# A minibinder against Protein yippee-like

The target was Protein yippee-like, from Sporadotrichida.

Target sequence: MGFLHLEYSEGVDAVYVCKNCNTHLTTPYDIVSRTFHGKTGKAYLFSNVMNVQTGPAEDKHLSTGLHQVRDIYCKQCLQVVGWTYDLAYVESEKYKEGKSVIEKFYIKKKYVNTYTTTKDEKNLQSQHNTSQMSISTAGISARSTILRSTT

Starting binder: NRFSFASVRERLNFFEDRFEVLKKQPRLFKKFGKRFEKLLKQLQKLFRDFEAFVKRGGKDKGENRKFKKRDEKLARQAKQALDDVFEEIIKNQ

Co-folded model of the target and the binder:
């Protein structure tokens, strides 16, 4: 049984998944800012996240002023992954409202091999050696007390 | 944190969801299940007691303050329980 495949795309989509259970949480295309920090270290602000459960609202005095935030958890497991901004009381910080921060400590990047189908010309070659693989969980300890300001 | 009938209900619903997720994790449920169940029962009782208080008009400021303190205590205990589960997850990765 033969297939006619022609290559139109060599791209591989990448996703950010929960480090604990591999649930799809967000994508690199949703990054708004890379300069955030949380308890565990470096974090990214995302315009869109999926497969999370939001916790109760809490008022917090962050380094950038008073905010109302909610912790966000992986929907499939019990892993906390970051927080979302309900309200920023300082005008210069209102761009955060409705957006979510995920700490890099809680996620891993997974490369997904994607075939683009256009009419009868779909073909995927491993020309740039992008592979589909399960990303193993890194043994990152959460016991370190990281005294970083939350942005 | 804001204290209201809505916020007490929200906390209960959130913890119920987290308990349902915990039940699907056999190893974690064995270790944390009784602790979560106890907290859930306490949150349910707080909600029922506070609902009854609100239906009576909710006028006693002293009683309202006692409900707020109960809610704050249970909120801390629920958060700590979730944090302890996260530490267990990380330890075994």
């Amino acid at each position: 049984m033969g297939f006619l495949h022609l290559e139109y795309s060599e791209g591989v989509d990448a996703v950010y998944v929960c480090k604990n259970c591999n649930t799809h949480l967000t994508t690199p295309y949703d990054i708004v800012s890379r300069t955030f920090h949380g308890k565990t270290g470096k974090a990214y602000l995302f315009s869109n996240v999926m497969n999370v459960q939001t916790g109760p609202a809490e008022d917090k005095h962050l380094s950038t002023g008073l905010h109302q935030v909610r912790d966000i958890y992986c929907k499939q497991c019990l892993q906390v992954v970051g927080w979302t901004y309900d309200l920023a009381y300082v005008e210069s910080e209102k761009y955060k409202e409705g957006k979510s921060v995920i700490e890099k400590f809680y996620i891993k990047k997974k490369y997904v091999n994607t075939y683009t189908t256009t009419k009868d010309e779909k073909n995927l070659q491993s020309q740039h050696n992008t592979s589909q693989m399960s990303i193993s969980t890194a043994g990152i300890s959460a016991r370190s007390t990281i005294l970083r300001s939350t942005t | 944190n804001r204290f209201s009938f809505a916020s007490v209900r929200e906390r209960l619903n959130f913890f119920e969801d987290r308990f349902e997720v915990l039940k699907k994790q056999p190893r974690l449920f064995k270790k944390f299940g009784k602790r979560f169940e106890k907290l859930l029962k306490q949150l349910q009782k707080l909600f029922r007691d506070f609902e009854a208080f609100v239906k009576r008009g909710g006028k006693d400021k002293g009683e309202n303050r006692k409900f707020k303190k109960r809610d704050e205590k249970l909120a801390r205990q629920a958060k700590q329980a979730l944090d302890d589960v996260f530490e267990e997850i990380i330890k075994n990765q």

All structures and binding effects described here were predicted by computer, and none was measured.

## Helix 3 and the target's C77 and L78

The first candidate combined L82R and K91Y in binder helix 3, where L82 lay against target Y73 and K91 only grazed target R143. It was predicted to bind far more loosely than the starting design. No reliable pose emerged. Burying a charge beside Y73 may have been costly, though neither edit was tested alone.

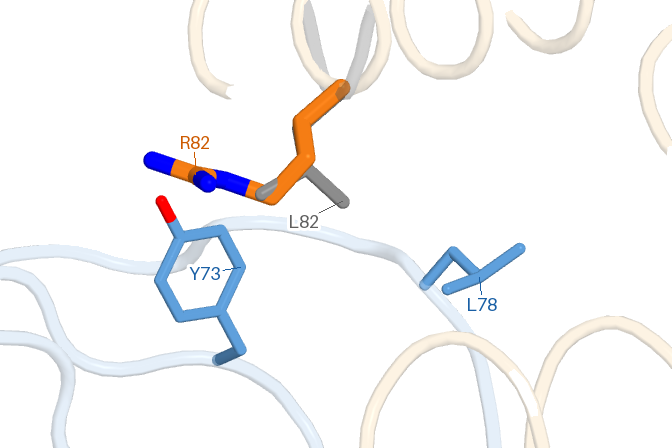
L82R overlaid on the earlier pose near target Y73 and L78, with the old side chain gray, the new one orange and target residues blue. Each close-up shows one of several predicted models, with close polar atoms joined by dashes; some don't hold up in repeat predictions, and the text doesn't count them.

V21S changed a helix 1 valine that rested on target C77 and L78. The edit was a large loss for predicted binding. The binder no longer docked convincingly, probably because a small polar serine could not cover this hydrophobic spot.

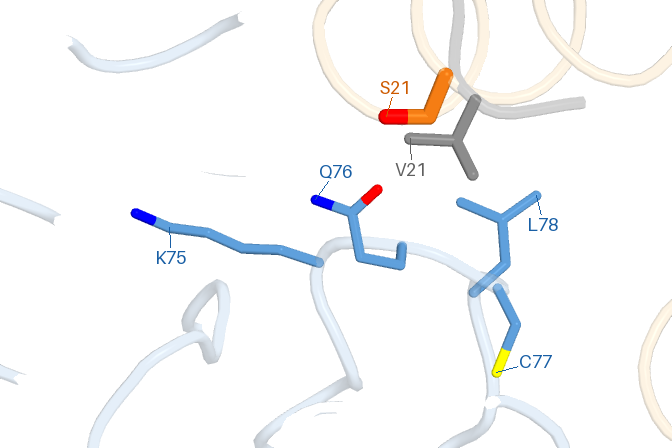
V21S beside target K75, Q76, C77 and L78.

Next came D49E with F86W. Binder D49, in helix 2, had no lasting target contact, while F86, in helix 3, touched target V80. This candidate looked like an improvement in predicted binding, and it became the running best. W86 kept V80, reached target K39 and hydrogen-bonded to target Y106. Binder Q25 also bonded to the target's Q76 backbone, though L82 left Y73. With E49 still off the interface, the tryptophan was the likelier cause, but it was not isolated.

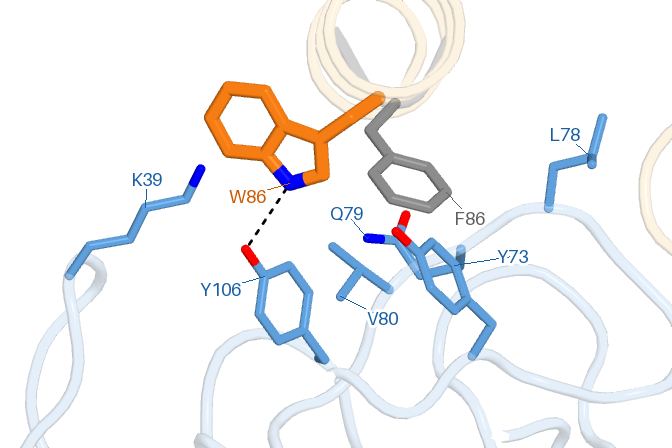
F86W among target K39, V80 and Y106.

## Helix 1, from the target's R70 to its L78

Consider E10W with I89L. Binder E10 formed a salt bridge with target R70, and I89 sat against target N20, L78 and Q79. The pair sharply worsened predicted binding. With no dependable pose, the lost charge and the reshaped side chain at 89 both remained suspects.

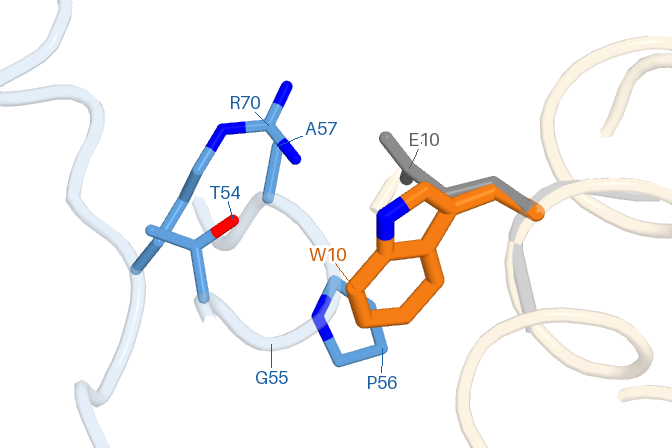
E10W overlaid on the earlier pose near target P56 and R70.

Another candidate joined E10Q, at the same salt bridge, with R18A. Binder R18 lay along target Q53 and L78 and hydrogen-bonded to the backbone of C74 and C77. The result was a far looser predicted binder than the running best. Its placement was uncertain, plausibly because two polar anchors had gone at once.

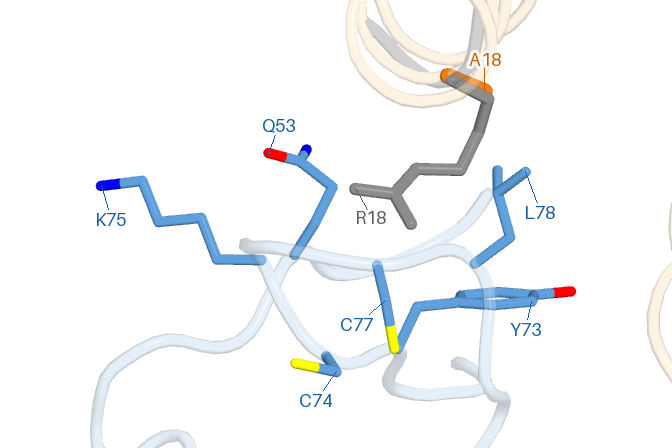
R18A overlaid on the earlier pose near target Q53, C74, C77 and L78.

V21L enlarged the valine on target C77 and L78. It was a heavy loss for computed binding. Leucine touched Q76 and L78 but not C77, the pose shifted, and binder Q25 lost its backbone bond. The site seemed to need a particular shape as well as hydrophobicity.

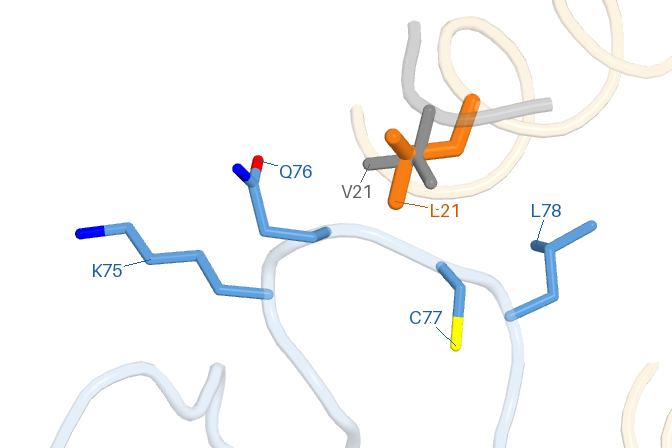
V21L beside target Q76, C77 and L78.

R2N and R11H changed a binder loop residue lying on target A57 and a helix 1 residue that brushed target P56. In the prediction, this candidate looked like a step backward. N2 lost touch with the target, while H11 settled on P56. Several contacts appeared elsewhere, so the contacts did not readily explain the decline.

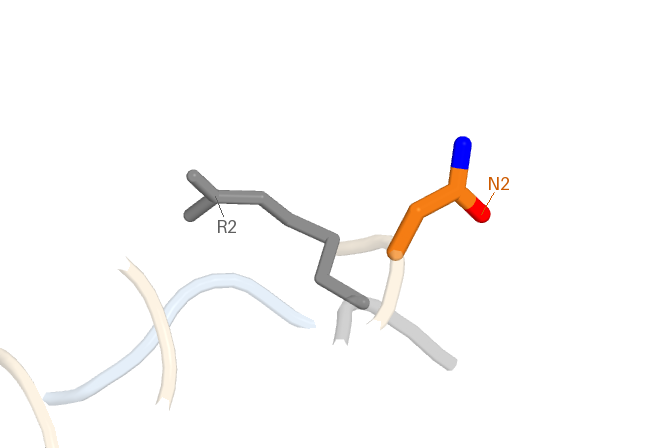
R2N with the old binder overlaid on the new pose, and no target residue near enough to draw.

Take E10Y, a lone edit to the glutamate paired with target R70. It greatly weakened predicted binding. Tyrosine lay on target G55 and P56 and bonded to the T54 backbone, but the salt bridge and binder Q25's hydrogen bond disappeared. An aromatic ring was apparently a poor substitute for an acid here.

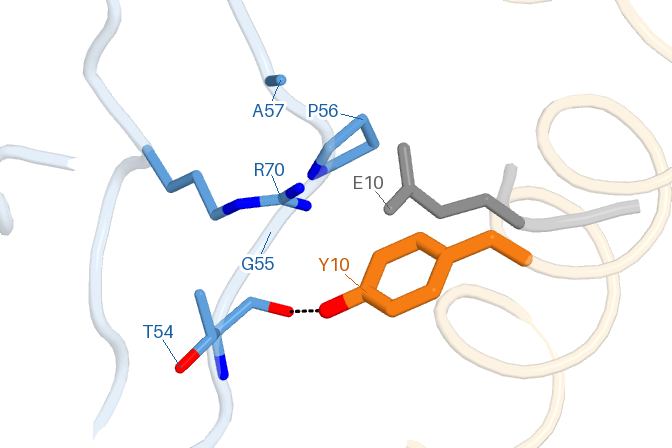
E10Y near target T54, G55, P56 and R70.

## Around the target's V80

W86N replaced the tryptophan that touched target K39 and V80 and bonded to Y106. The candidate was predicted to bind more tightly and became the running best. Asparagine stayed against V80 and hydrogen-bonded to its backbone. Binder L82 regained target Y73, and binder Q93 bonded to target Q79. A compact amide probably satisfied the exposed backbone while letting helix 3 seat better.

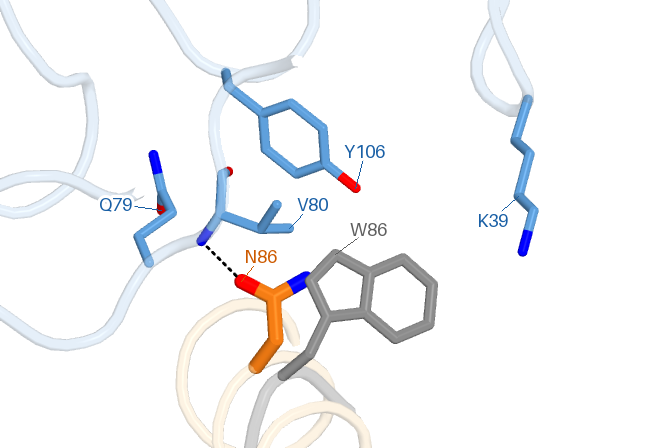
W86N among target K39, Q79, V80 and Y106.

## Along helices 1 and 3

V21M put a longer, flexible side chain in place of the valine on target C77 and L78. It was a loss for predicted binding. Methionine kept both partners and reached K75 and Q76, but binder R18 lost its bond to the target's C74 backbone. The extra length may have disturbed that neighbor.

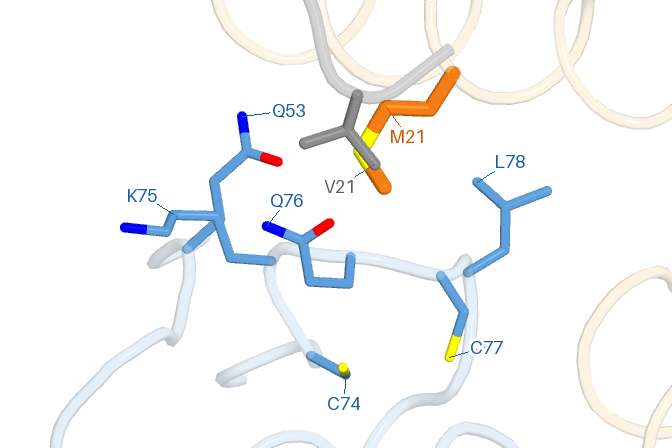
V21M beside target K75, Q76, C77 and L78.

R2N was then paired with E10D. Binder R2 lay on target A57 and E58, and E10 still bridged to R70. The computed result looked like a wash. Neither new residue held a steady contact, so the salt bridge itself seemed dispensable, although keeping a negative charge may have mattered. The tolerance of N2 also cast suspicion on R11H in the earlier pair.

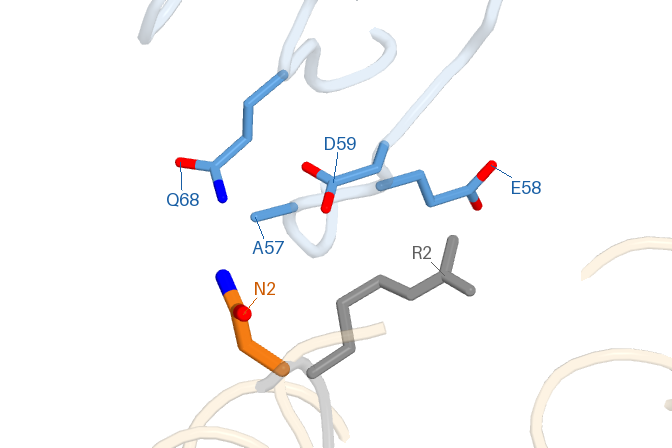
R2N near target A57 and E58.

Consider R11E with N86D. Binder R11 skimmed target P56, and N86 bonded to the V80 backbone. Together the edits made predicted binding much worse. E11 rested on P56, and D86 gained a salt bridge with target K39 and hydrogen bonds to Q79 and Y106. However, the V80 backbone bond and binder Q93's bond to Q79 were lost. Aspartate lacks asparagine's hydrogen-bond donor, which may have mattered, but R11E could also have been responsible.

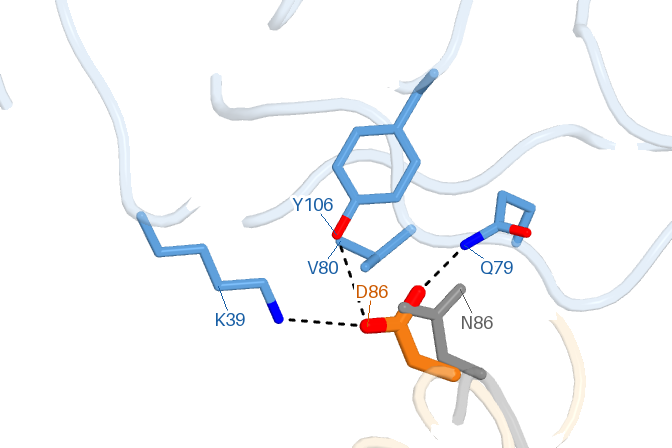
N86D among target K39, Q79, V80 and Y106.

E10W returned alongside F14S, changing both the partner of target R70 and a binder ring spread across target Q53, T54, G55, P56 and Y73. The candidate was a far looser binder in the prediction. W10 covered T54 through P56, but S14 made no stable contact, and binder D17 and R18 no longer lay against Q53. Removing the broad ring probably added to the cost of an aromatic at 10.

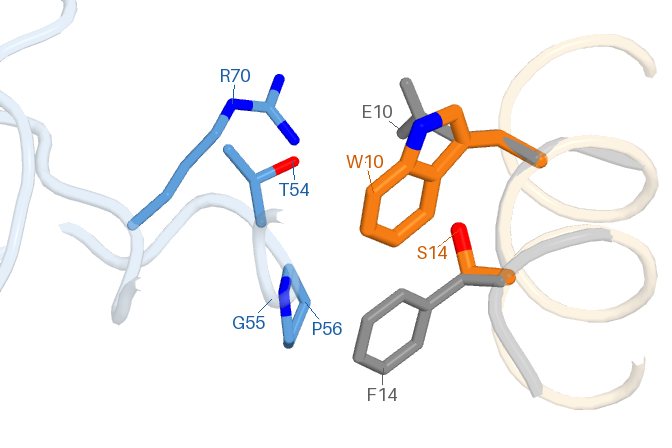
E10W and F14S near target T54, G55, P56 and R70, with the old binder overlaid on the new pose.

## The target's F105 and Y73

Q77E and I90R both fell in binder helix 3, where Q77 had no persistent target contact and I90 touched target F105. The pair was about neutral for predicted binding and was not kept. E77 stayed clear of the target, while R90 still lay on F105, perhaps through the nonpolar stem of its side chain.

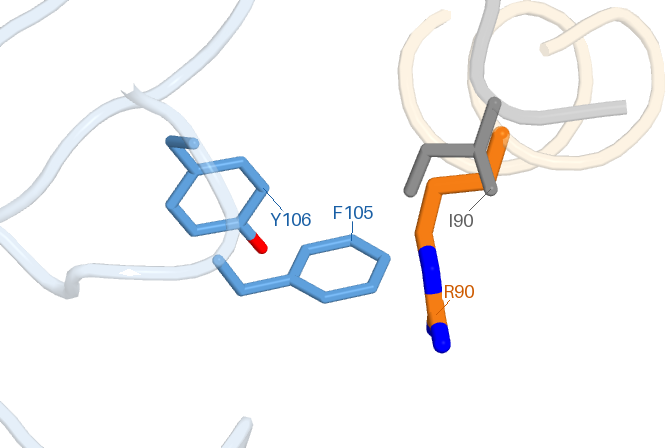
I90R beside target F105 and Y106.

I90V trimmed the same isoleucine on target F105. Predicted binding looked essentially unchanged, and the running best stood. Valine kept the contact, suggesting that this position was undemanding about size.

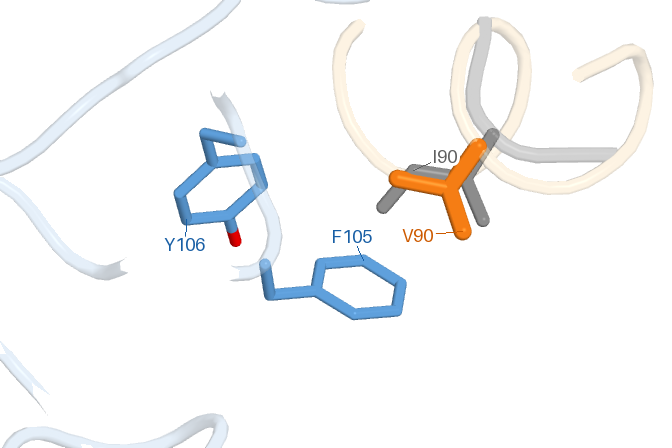
I90V beside target F105 and Y106.

Take L82F with N86Y, which put rings in place of the leucine on target Y73 and the asparagine on target V80. Modelled binding fell steeply. The pose shifted, F82 left Y73, and Y86 lay on Y73, Q79 and V80 while bonding to target R143. Binder K79 lost its salt bridge with target D71. Since 86 had accommodated rings before, crowding from the pair, or F82 itself, was a plausible cause.

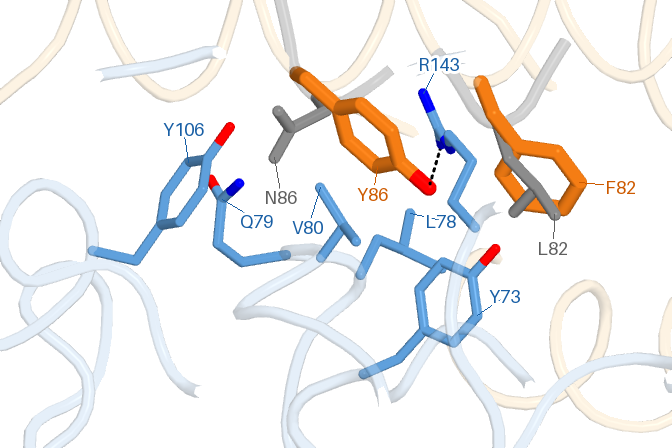
L82F and N86Y near target Y73, Q79, V80 and R143.

## The target's Q53 and L78

D17A shortened a helix 1 aspartate that leaned on target Q53. The candidate was predicted to bind about as tightly as the running best and was not adopted. Alanine hardly reached Q53, but binder R18 hydrogen-bonded to it and touched target Y73, possibly compensating.

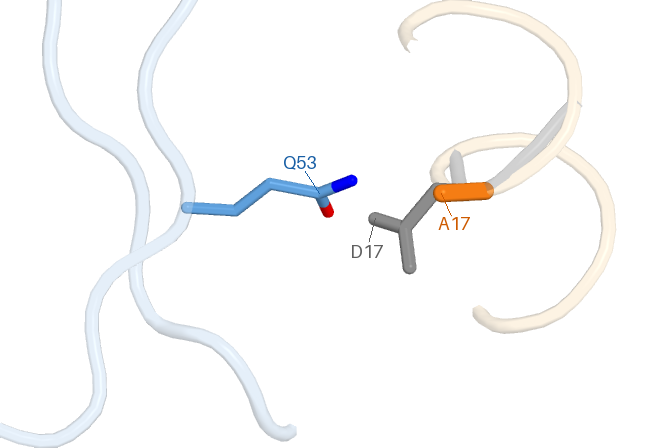
D17A beside target Q53, with the old binder overlaid on the new pose.

L22E introduced a charge where a helix 1 leucine met target L78. It was a large loss for predicted binding. Glutamate still touched L78, but binder F14, D17 and R18 no longer rested on target Q53. A carboxylate beside a hydrophobic side chain probably unsettled the helix.

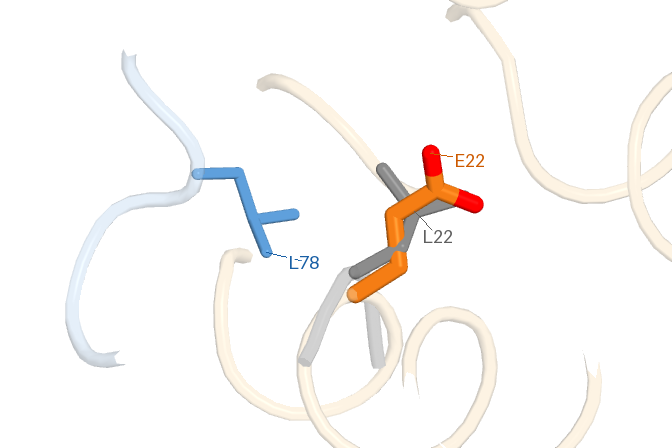
L22E beside target L78, with the old binder overlaid on the new pose.

## What the target wants

The best design carried D49E and F86N, the latter reached by way of tryptophan. It had a confidently modelled interface and was predicted to bind far better than the start.

Final binder: NRFSFASVRERLNFFEDRFEVLKKQPRLFKKFGKRFEKLLKQLQKLFREFEAFVKRGGKDKGENRKFKKRDEKLARQAKQALDDVNEEIIKNQ

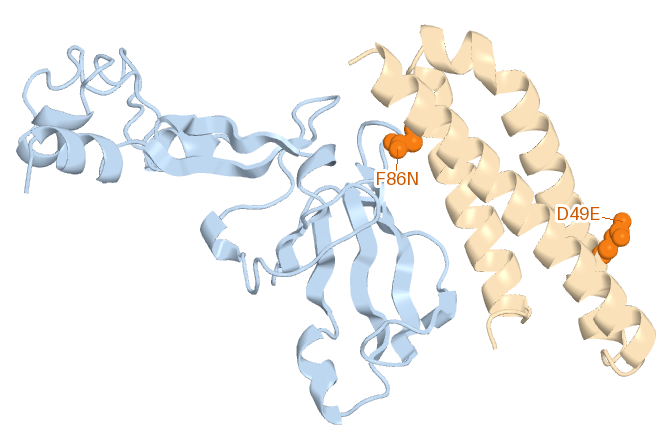
The final complex, with the target pale blue, the binder pale orange and side chains that differ from the start as orange spheres.

The predictions favored a close hydrophobic fit around target L78, supplied by binder V21, L22, V85 and I89. Valine at 21 beat both smaller and larger replacements, and an acid at 22 was costly. At binder position 86 they favored asparagine, a small neutral side chain able to bond with the target's V80 backbone.

They also favored an acid at binder position 10, near target R70, over an aromatic. Binder F14 across target Q53 to P56, R18 on the C74 and C77 backbone, and L82 on Y73 appeared worth keeping, as did R11 and I89, though all were changed only in pairs. Binder positions 2, 17, 77 and 90 tolerated the edits tried in at least one candidate. Extra contacts alone did not improve predicted binding, and bulk or charge that displaced the existing fit was best avoided.